# Editing a nanobody against a LITAF domain-containing protein

The target is a LITAF domain-containing protein from Secundilactobacillus pentosiphilus.

Target sequence: MTETKEQQGCPYCHEPFKNLLVEPGIAEYITLTGNIYSLTTEIANFGFTNFPLSYCPCCGRKLGDHD

Starting nanobody, numbered sequentially along the chain: QVQLQESGGGLVQAGGSLRLSCAASGSTSSILLTGWYRQAPGKEREFVAGIFRRGILSYADSVKGRFTISRDNAKNTVYLQMNSLKPEDTAVYYCAVILFSAGGIYTVSASDMDYWGQGTQVTVSS

The predicted pose of the binder on its target:
């Protein structure tokens, strides 16, 4: 699958992973650990959520492609 | 794969201050949350304060305004500045971390922590 120029330069799904959301007490961003991309949301006084992603929610780039 | 070492505990009079340190080693780049917990005699281990990877802070209601959590990334060390100490703050203080893991919902509850330090005693005399 060939990535577009927009996908190649997307700041949200490439290191250092620009925050998708920043509000008081909340930060949401993409993490990469090993070969797994995830959507991570830190929430003050609660914890965090971490959910694997197959595609970037901003640019649509396929993440962690493999057979 | 992460080792945690607390320091800075001791005996202090009510109204005094202490600064705890939690030095981390090993796979520290995978840490998503570092927290401080405390356990008083006869009680369960309870959350005190936490700092997340992107800098979001959390505090238990009982310590808000008195305790400040901070981090020095160059030293892989998290600090707990404890001011206006009360006898009720007497406990063994532990640092703990959650590393990145599979999808899910993870809370600041002690039961969700992956690695623990050995603890440091804080005693506040009246």

Every structure and binding effect described here is computed rather than measured.

## Round 1: Ile56 to Lys

Changing Ile56 to Lys in the nanobody's CDR2 weakens the modelled interaction. The isoleucine nestles against the target's Gly25, Ile26, Ala27, Glu42 and Ala44, whereas the lysine variant cannot be placed reliably. This largely nonpolar patch probably suits a long, charged side chain poorly, even with Glu42 nearby. Ile56 stays.

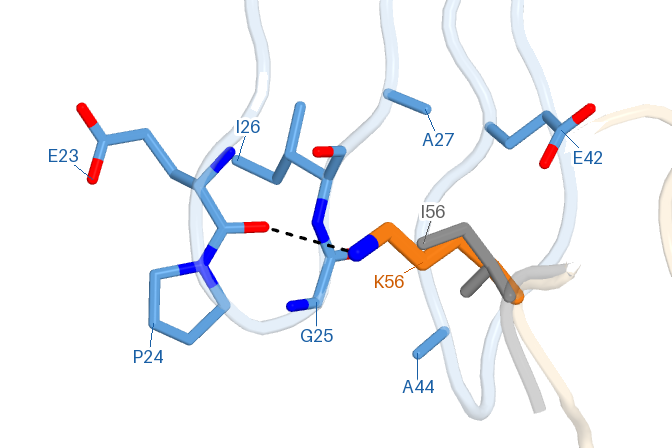
Ile56 to Lys beside target Gly25, Ile26, Ala27, Glu42 and Ala44, with the old side chain gray, the new one orange and target residues blue. Here and below, any dashes link polar atoms that lie close in one sampled model; the text goes by what most predictions agree on, which may be fewer bonds.

## Round 2: Tyr106 to Leu

In CDR3, Tyr106 to Leu leaves predicted binding about the same and is not kept. Both residues rest against the target's Phe48 and make a backbone-to-backbone hydrogen bond with it, so the aromatic ring seems dispensable. The nanobody's Arg53 also gains contact with target Tyr29, to no evident benefit.

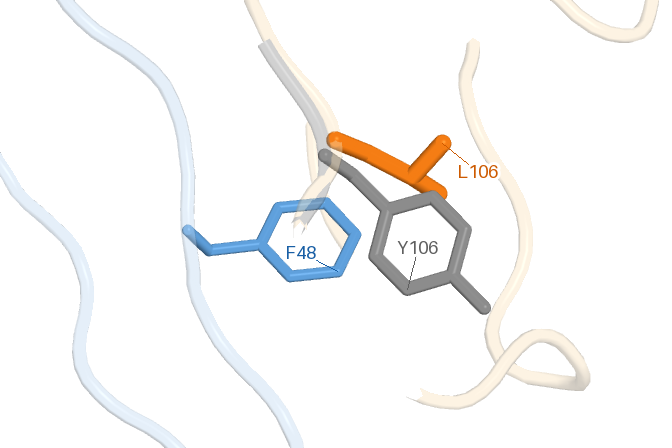
Tyr106 to Leu beside target Phe48.

## Round 3: Ile56 to Thr

With Ile56 to Thr, the modelled interaction holds steady. Threonine still touches the target's Gly25, Glu42 and Ala44, losing Ile26 and Ala27 but adding a hydrogen bond to Glu42. That looks like an even trade, suggesting that a compact, branched residue can be polar here. The starting design remains the best design so far.

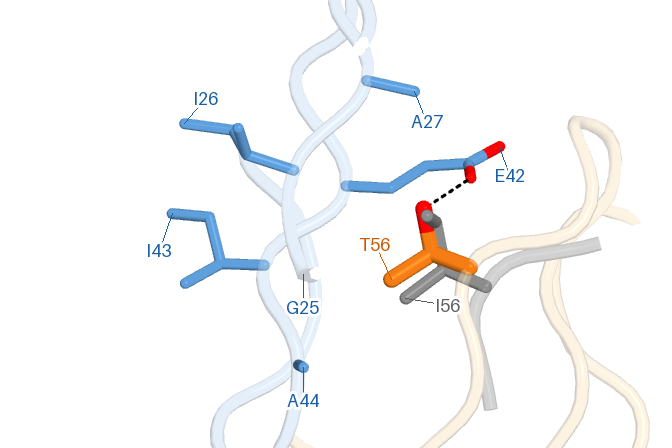
Ile56 to Thr among target Gly25, Ile26, Ala27, Glu42 and Ala44.

## Round 4: Arg54 to Asp

The CDR2 edit Arg54 to Asp gives a design predicted to bind more weakly, and it is dropped. Arginine hydrogen-bonds to the target's Asn19 and the backbone of Pro16 and Phe17, lies against Tyr29 and Glu42, and bonds to Glu42 through its own backbone. No dependable arrangement emerges for aspartate, which presumably lacks the reach and brings negative charge toward Glu42.

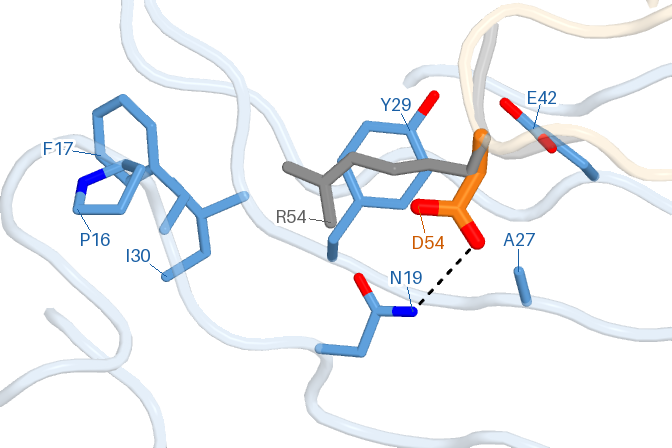
Arg54 to Asp near target Pro16, Phe17, Asn19, Tyr29 and Glu42.

## Round 5: Arg54 to Ala

Arg54 to Ala also makes the modelled interaction weaker. Alanine preserves the backbone bond to target Glu42 and touches Tyr29, as the neighbouring Arg53 now does too, but the bonds to Pro16, Phe17 and Asn19 vanish. Since no negative charge is introduced, losing the arginine side chain appears costly in itself. Arg54 is retained.

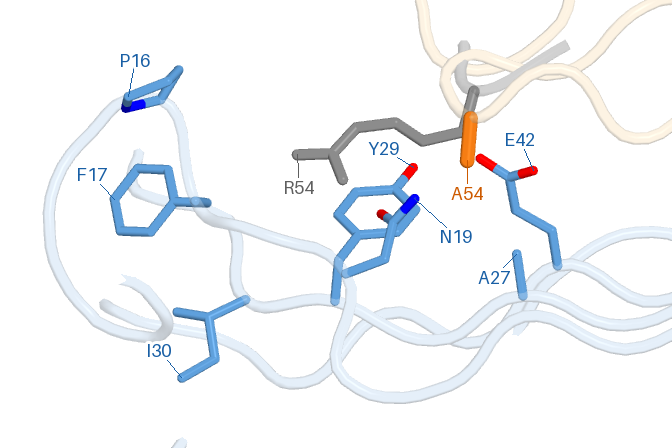
Arg54 to Ala with target Pro16, Phe17, Asn19, Tyr29 and Glu42.

## Round 6: Phe52 to Tyr

Phe52 to Tyr in CDR2 leaves predicted binding essentially unchanged. Phenylalanine sits against the target's Glu42, Gly47 and Phe48. Tyrosine gives up Phe48 while hydrogen-bonding to the backbone of Ile43 and Gly47. The site evidently accepts a polar group, though gain and loss may cancel, and the edit is set aside.

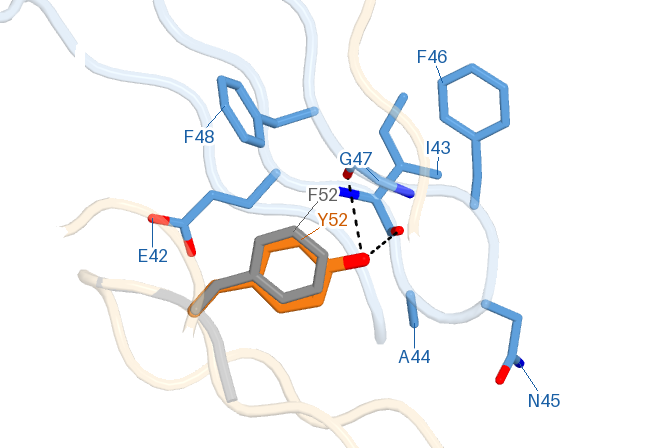
Phe52 to Tyr beside target Glu42, Ile43, Gly47 and Phe48.

## Round 7: Phe52 to Asp

After Phe52 to Asp, the nanobody is predicted to bind far more weakly, so the edit is discarded. The complex is too uncertain to read new contacts from. A plausible explanation is that the short carboxylate cannot replace the ring's contacts with target Gly47 and Phe48, while adding a charge near Glu42.

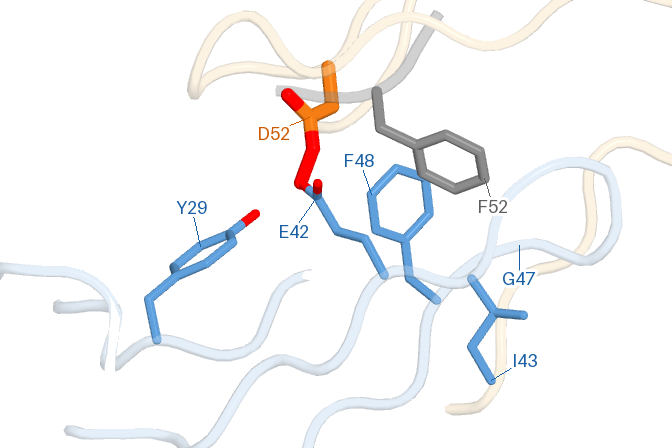
Phe52 to Asp near target Tyr29, Glu42, Gly47 and Phe48.

## Round 8: Phe52 to Glu

With Phe52 to Glu, the modelled interaction gets stronger. Glutamate keeps contact with the target's Glu42 and Gly47 but leaves Phe48. Around it, the nanobody's Leu33 now meets target Phe48, Arg53 meets Tyr29, and Ile56 meets Ile43.

Glu52 sits close to the like charge of Glu42, which should be unfavorable, so its own contacts do not explain the gain. Perhaps a flexible chain, longer than aspartate, fills the site while letting its neighbours settle closer. This becomes the best design so far.

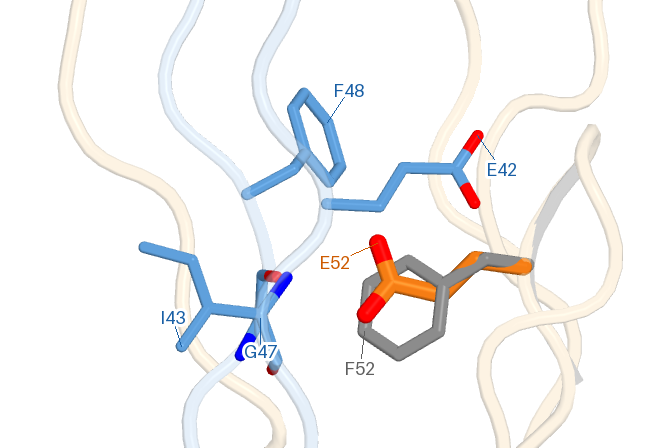
Phe52 to Glu with target Glu42, Ile43, Gly47 and Phe48.

## Round 9: Arg54 to Leu

On the Glu52 background, Arg54 to Leu weakens predicted binding and is not adopted. Leucine makes hydrophobic contact with target Ala27 and Tyr29 and keeps the backbone bond to Glu42, but its side chain cannot hydrogen-bond to the loop bearing Pro16, Phe17 and Asn19. The nanobody's Ser58 also loses its packing against target Asn45. Nonpolar contact seems an inadequate substitute for those bonds.

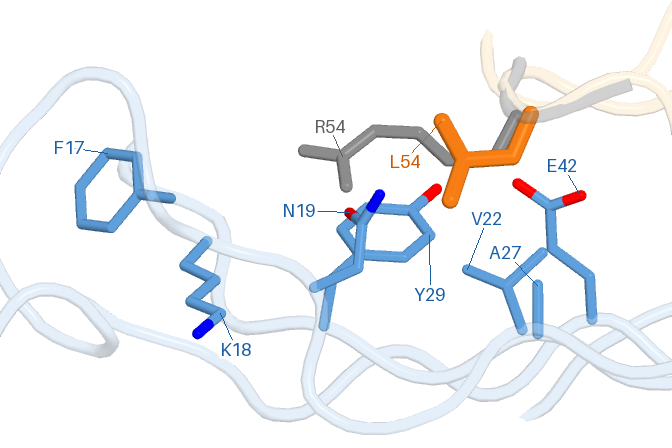
Arg54 to Leu near target Phe17, Asn19, Ala27, Tyr29 and Glu42.

## Round 10: Arg54 to Phe

Changing Arg54 to Phe makes the modelled interaction much weaker. No trustworthy placement is found, so contacts cannot account for the size of the drop. The ring lacks arginine's hydrogen-bond donors for the target loop and may fit awkwardly beside Tyr29. The best design so far keeps its arginine.

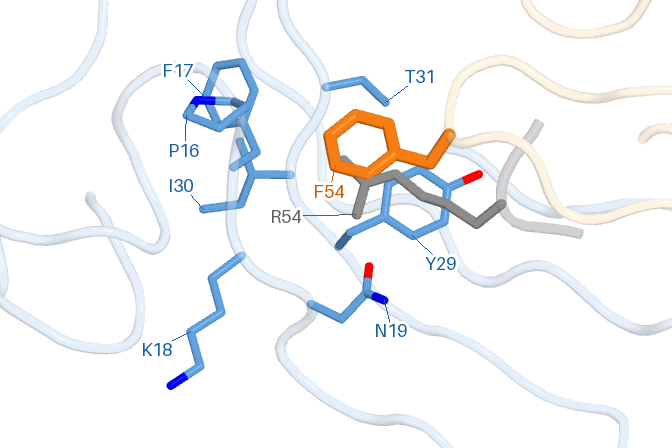
Arg54 to Phe beside target Pro16, Phe17, Asn19 and Tyr29.

## Round 11: Leu32 to Gln

The CDR1 edit Leu32 to Gln yields a design predicted to bind more tightly. Leucine touches only the target's Phe48. Glutamine preserves that contact and adds hydrogen bonds to Tyr29 and Glu42, although the nanobody's Arg53 slips away from Tyr29. The amide probably helps by engaging polar groups that leucine cannot use. Gln32 is carried forward alongside Glu52.

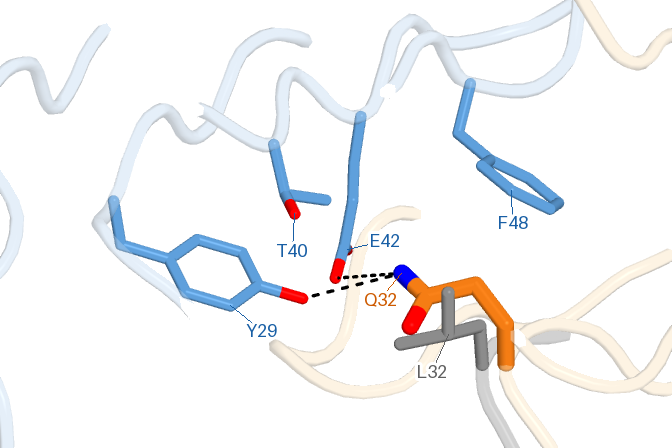
Leu32 to Gln among target Tyr29, Thr40, Glu42 and Phe48.

## Round 12: Arg54 to His

In the best design so far, which carries Gln32 and Glu52, Arg54 to His weakens the modelled interaction. Histidine touches and hydrogen-bonds to target Tyr29 and retains the backbone bond to Glu42, but arginine's links to Phe17 and Asn19 are lost. Polarity without reach appears insufficient, even with a new contact between the nanobody's Ala102 and target Ile36. The edit is dropped.

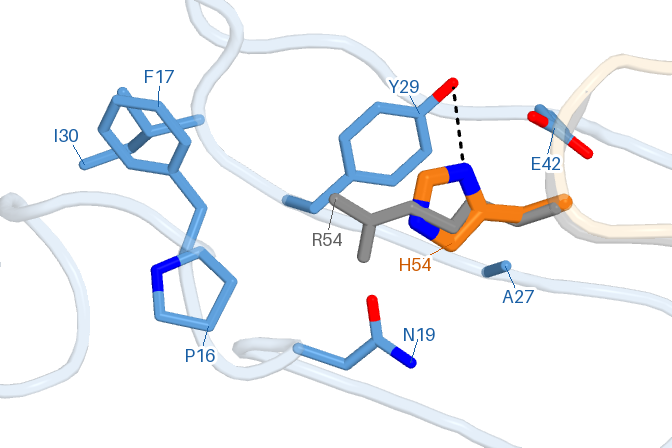
Arg54 to His near target Phe17, Asn19, Tyr29 and Glu42.

## Round 13: Val108 to Phe

Val108 to Phe in CDR3 makes little difference to predicted binding. Both residues lean on target Phe46 and pair with its backbone. The larger ring also reaches Gly47, while the nanobody's Ile56 loses touch with target Ile43. Extra bulk brings no apparent net benefit, and valine stays.

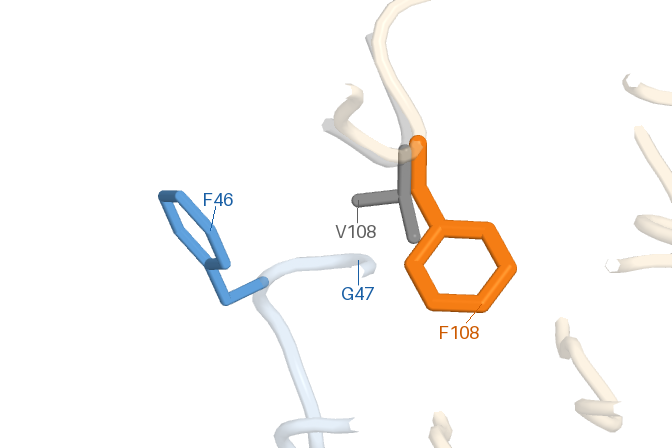
Val108 to Phe beside target Phe46 and Gly47.

## Round 14: Arg54 to Phe

Arg54 to Phe returns, now alongside Gln32, and the design is predicted to bind more weakly. This time the ring can be located, against the target's Asn19, Val22 and Ala27, with the backbone bond to Glu42 intact. The missing hydrogen bonds to Phe17 and Asn19 again offer the likeliest explanation, and Arg54 remains.

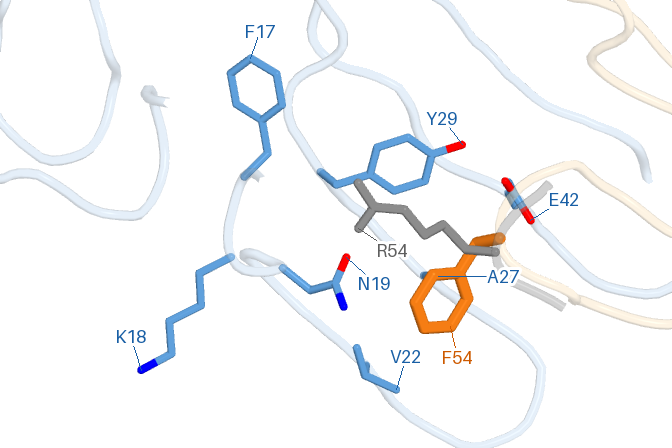
Arg54 to Phe with target Phe17, Asn19, Val22, Ala27 and Glu42.

## Round 15: Thr28 to Ile

After Thr28 to Ile in CDR1, the modelled interaction is about as strong as before. Neither side chain touches the target consistently, so the added hydrophobic surface has no obvious partner. Elsewhere, the nanobody's Ala102 comes against target Ile36 without apparent effect. The edit is not kept.

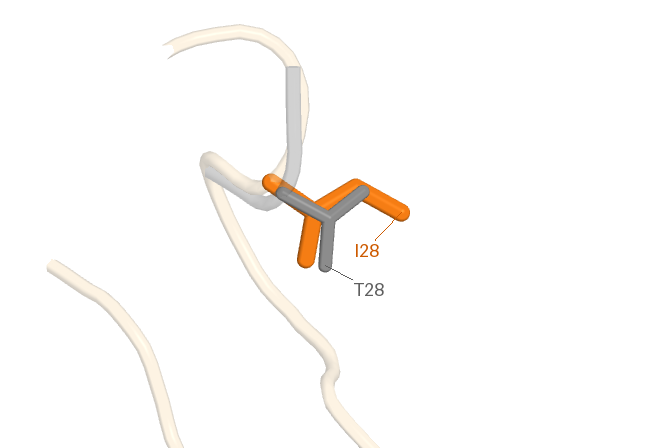
Thr28 to Ile, with no target residue close enough to draw.

## Round 16: Asp114 to Asn

Asp114 to Asn in CDR3 leaves predicted binding roughly where it was. The edit removes a negative charge, but neither residue has lasting contact with the target, which probably explains the indifference. Ala102 again meets target Ile36, and the best design so far is unchanged.

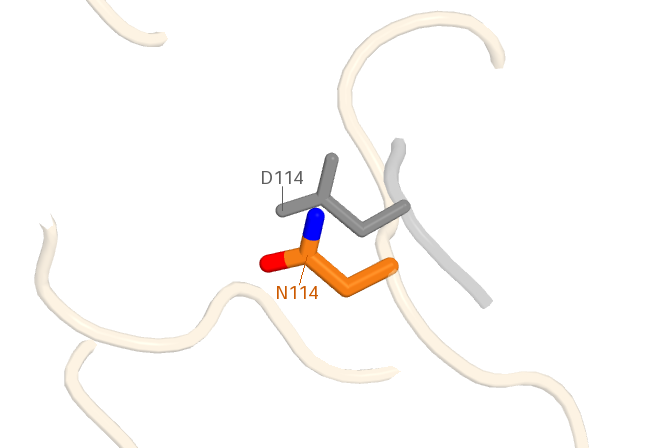
Asp114 to Asn, with no target residue near enough to show.

## Round 17: Glu52 to Asp

Shortening Glu52 to Asp makes the modelled interaction weaker. Aspartate remains beside the like-charged target Glu42 but no longer reaches Gly47. The nanobody's Gln32 exchanges its bonds to target Tyr29 and Glu42 for a bond to Asn50, and Ser58 loses packing against Asn45, although Ala102 gains contact with Ile36.

Together with round 7, this suggests that glutamate's benefit depends on its length and cannot be put down to negative charge alone. Glu52 is retained.

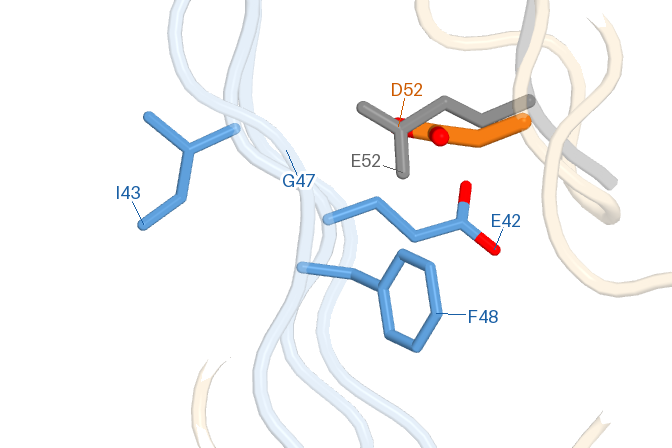
Glu52 to Asp near target Glu42, Ile43, Gly47 and Phe48.

## Round 18: Ile105 to Thr

With Ile105 to Thr in CDR3, predicted binding stays level. Threonine preserves isoleucine's contacts with the target's Phe46 and Thr49, and Ala102 once more touches target Ile36. A smaller branched side chain seems sufficient here, but the edit is not carried forward.

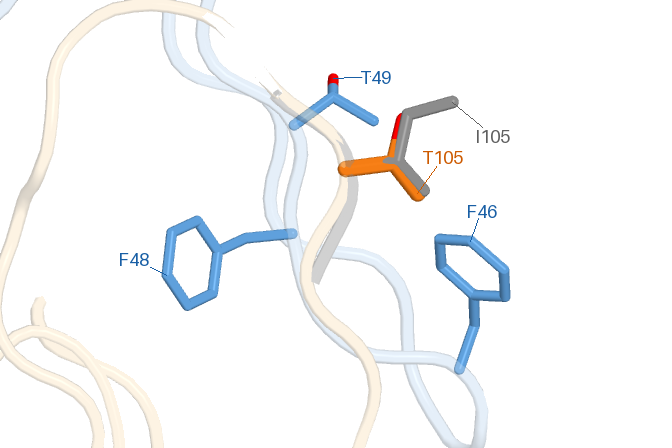
Ile105 to Thr beside target Phe46, Phe48 and Thr49.

## Round 19: Ala102 to Asn

Ala102 to Asn, also in CDR3, has no appreciable effect on the modelled interaction and is left out. Alanine only grazes the target's Ile36 and Ser38, while asparagine settles against Ile36. As in earlier rounds, contact with Ile36 appears to add little.

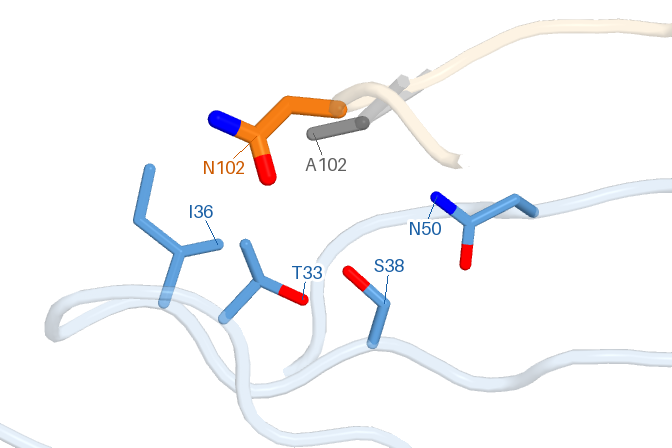
Ala102 to Asn near target Thr33, Ile36, Ser38 and Asn50.

## The final design and what the target favors

The best design overall combines Leu32 to Gln with Phe52 to Glu. It is predicted to bind far more tightly than the starting nanobody, with moderate confidence in the modelled interface.

Final sequence: QVQLQESGGGLVQAGGSLRLSCAASGSTSSIQLTGWYRQAPGKEREFVAGIERRGILSYADSVKGRFTISRDNAKNTVYLQMNSLKPEDTAVYYCAVILFSAGGIYTVSASDMDYWGQGTQVTVSS

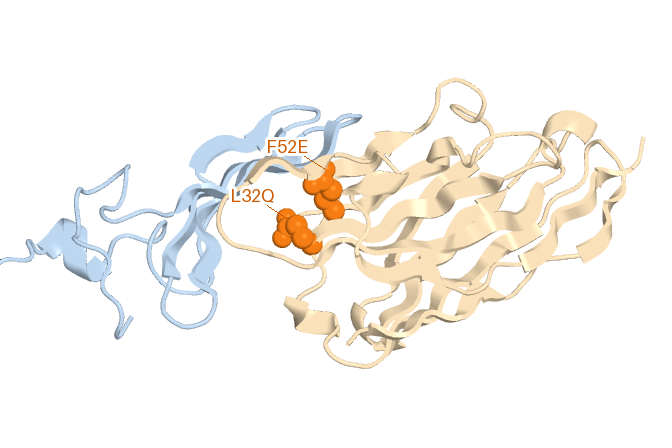
The final complex, with the target pale blue, the nanobody pale orange and the side chains that differ from the start as orange spheres.

The predictions favor polar side chains with enough reach around the target's Tyr29 and Glu42. On the nanobody, that means glutamine at 32, bonding to both while touching Phe48, and arginine at 54, extending to Phe17 and Asn19. Position 52 does best with glutamate and tolerates Phe or Tyr, all of which reach target Gly47. Position 56 suits a compact, branched residue such as Ile or Thr.

CDR3 supplies backbone pairing, with Gly104, Tyr106 and Val108 bonding to the target strand at Asn50, Phe48 and Phe46. That pairing looks worth preserving, although the side chains tried at 105, 106 and 108 change predicted binding little. The nanobody's Ile98 and Phe100 also contact this strand, but their importance is untested.

The predictions argue against aspartate at 52, lysine at 56 and every replacement tried for Arg54, whether small, acidic, aliphatic or aromatic.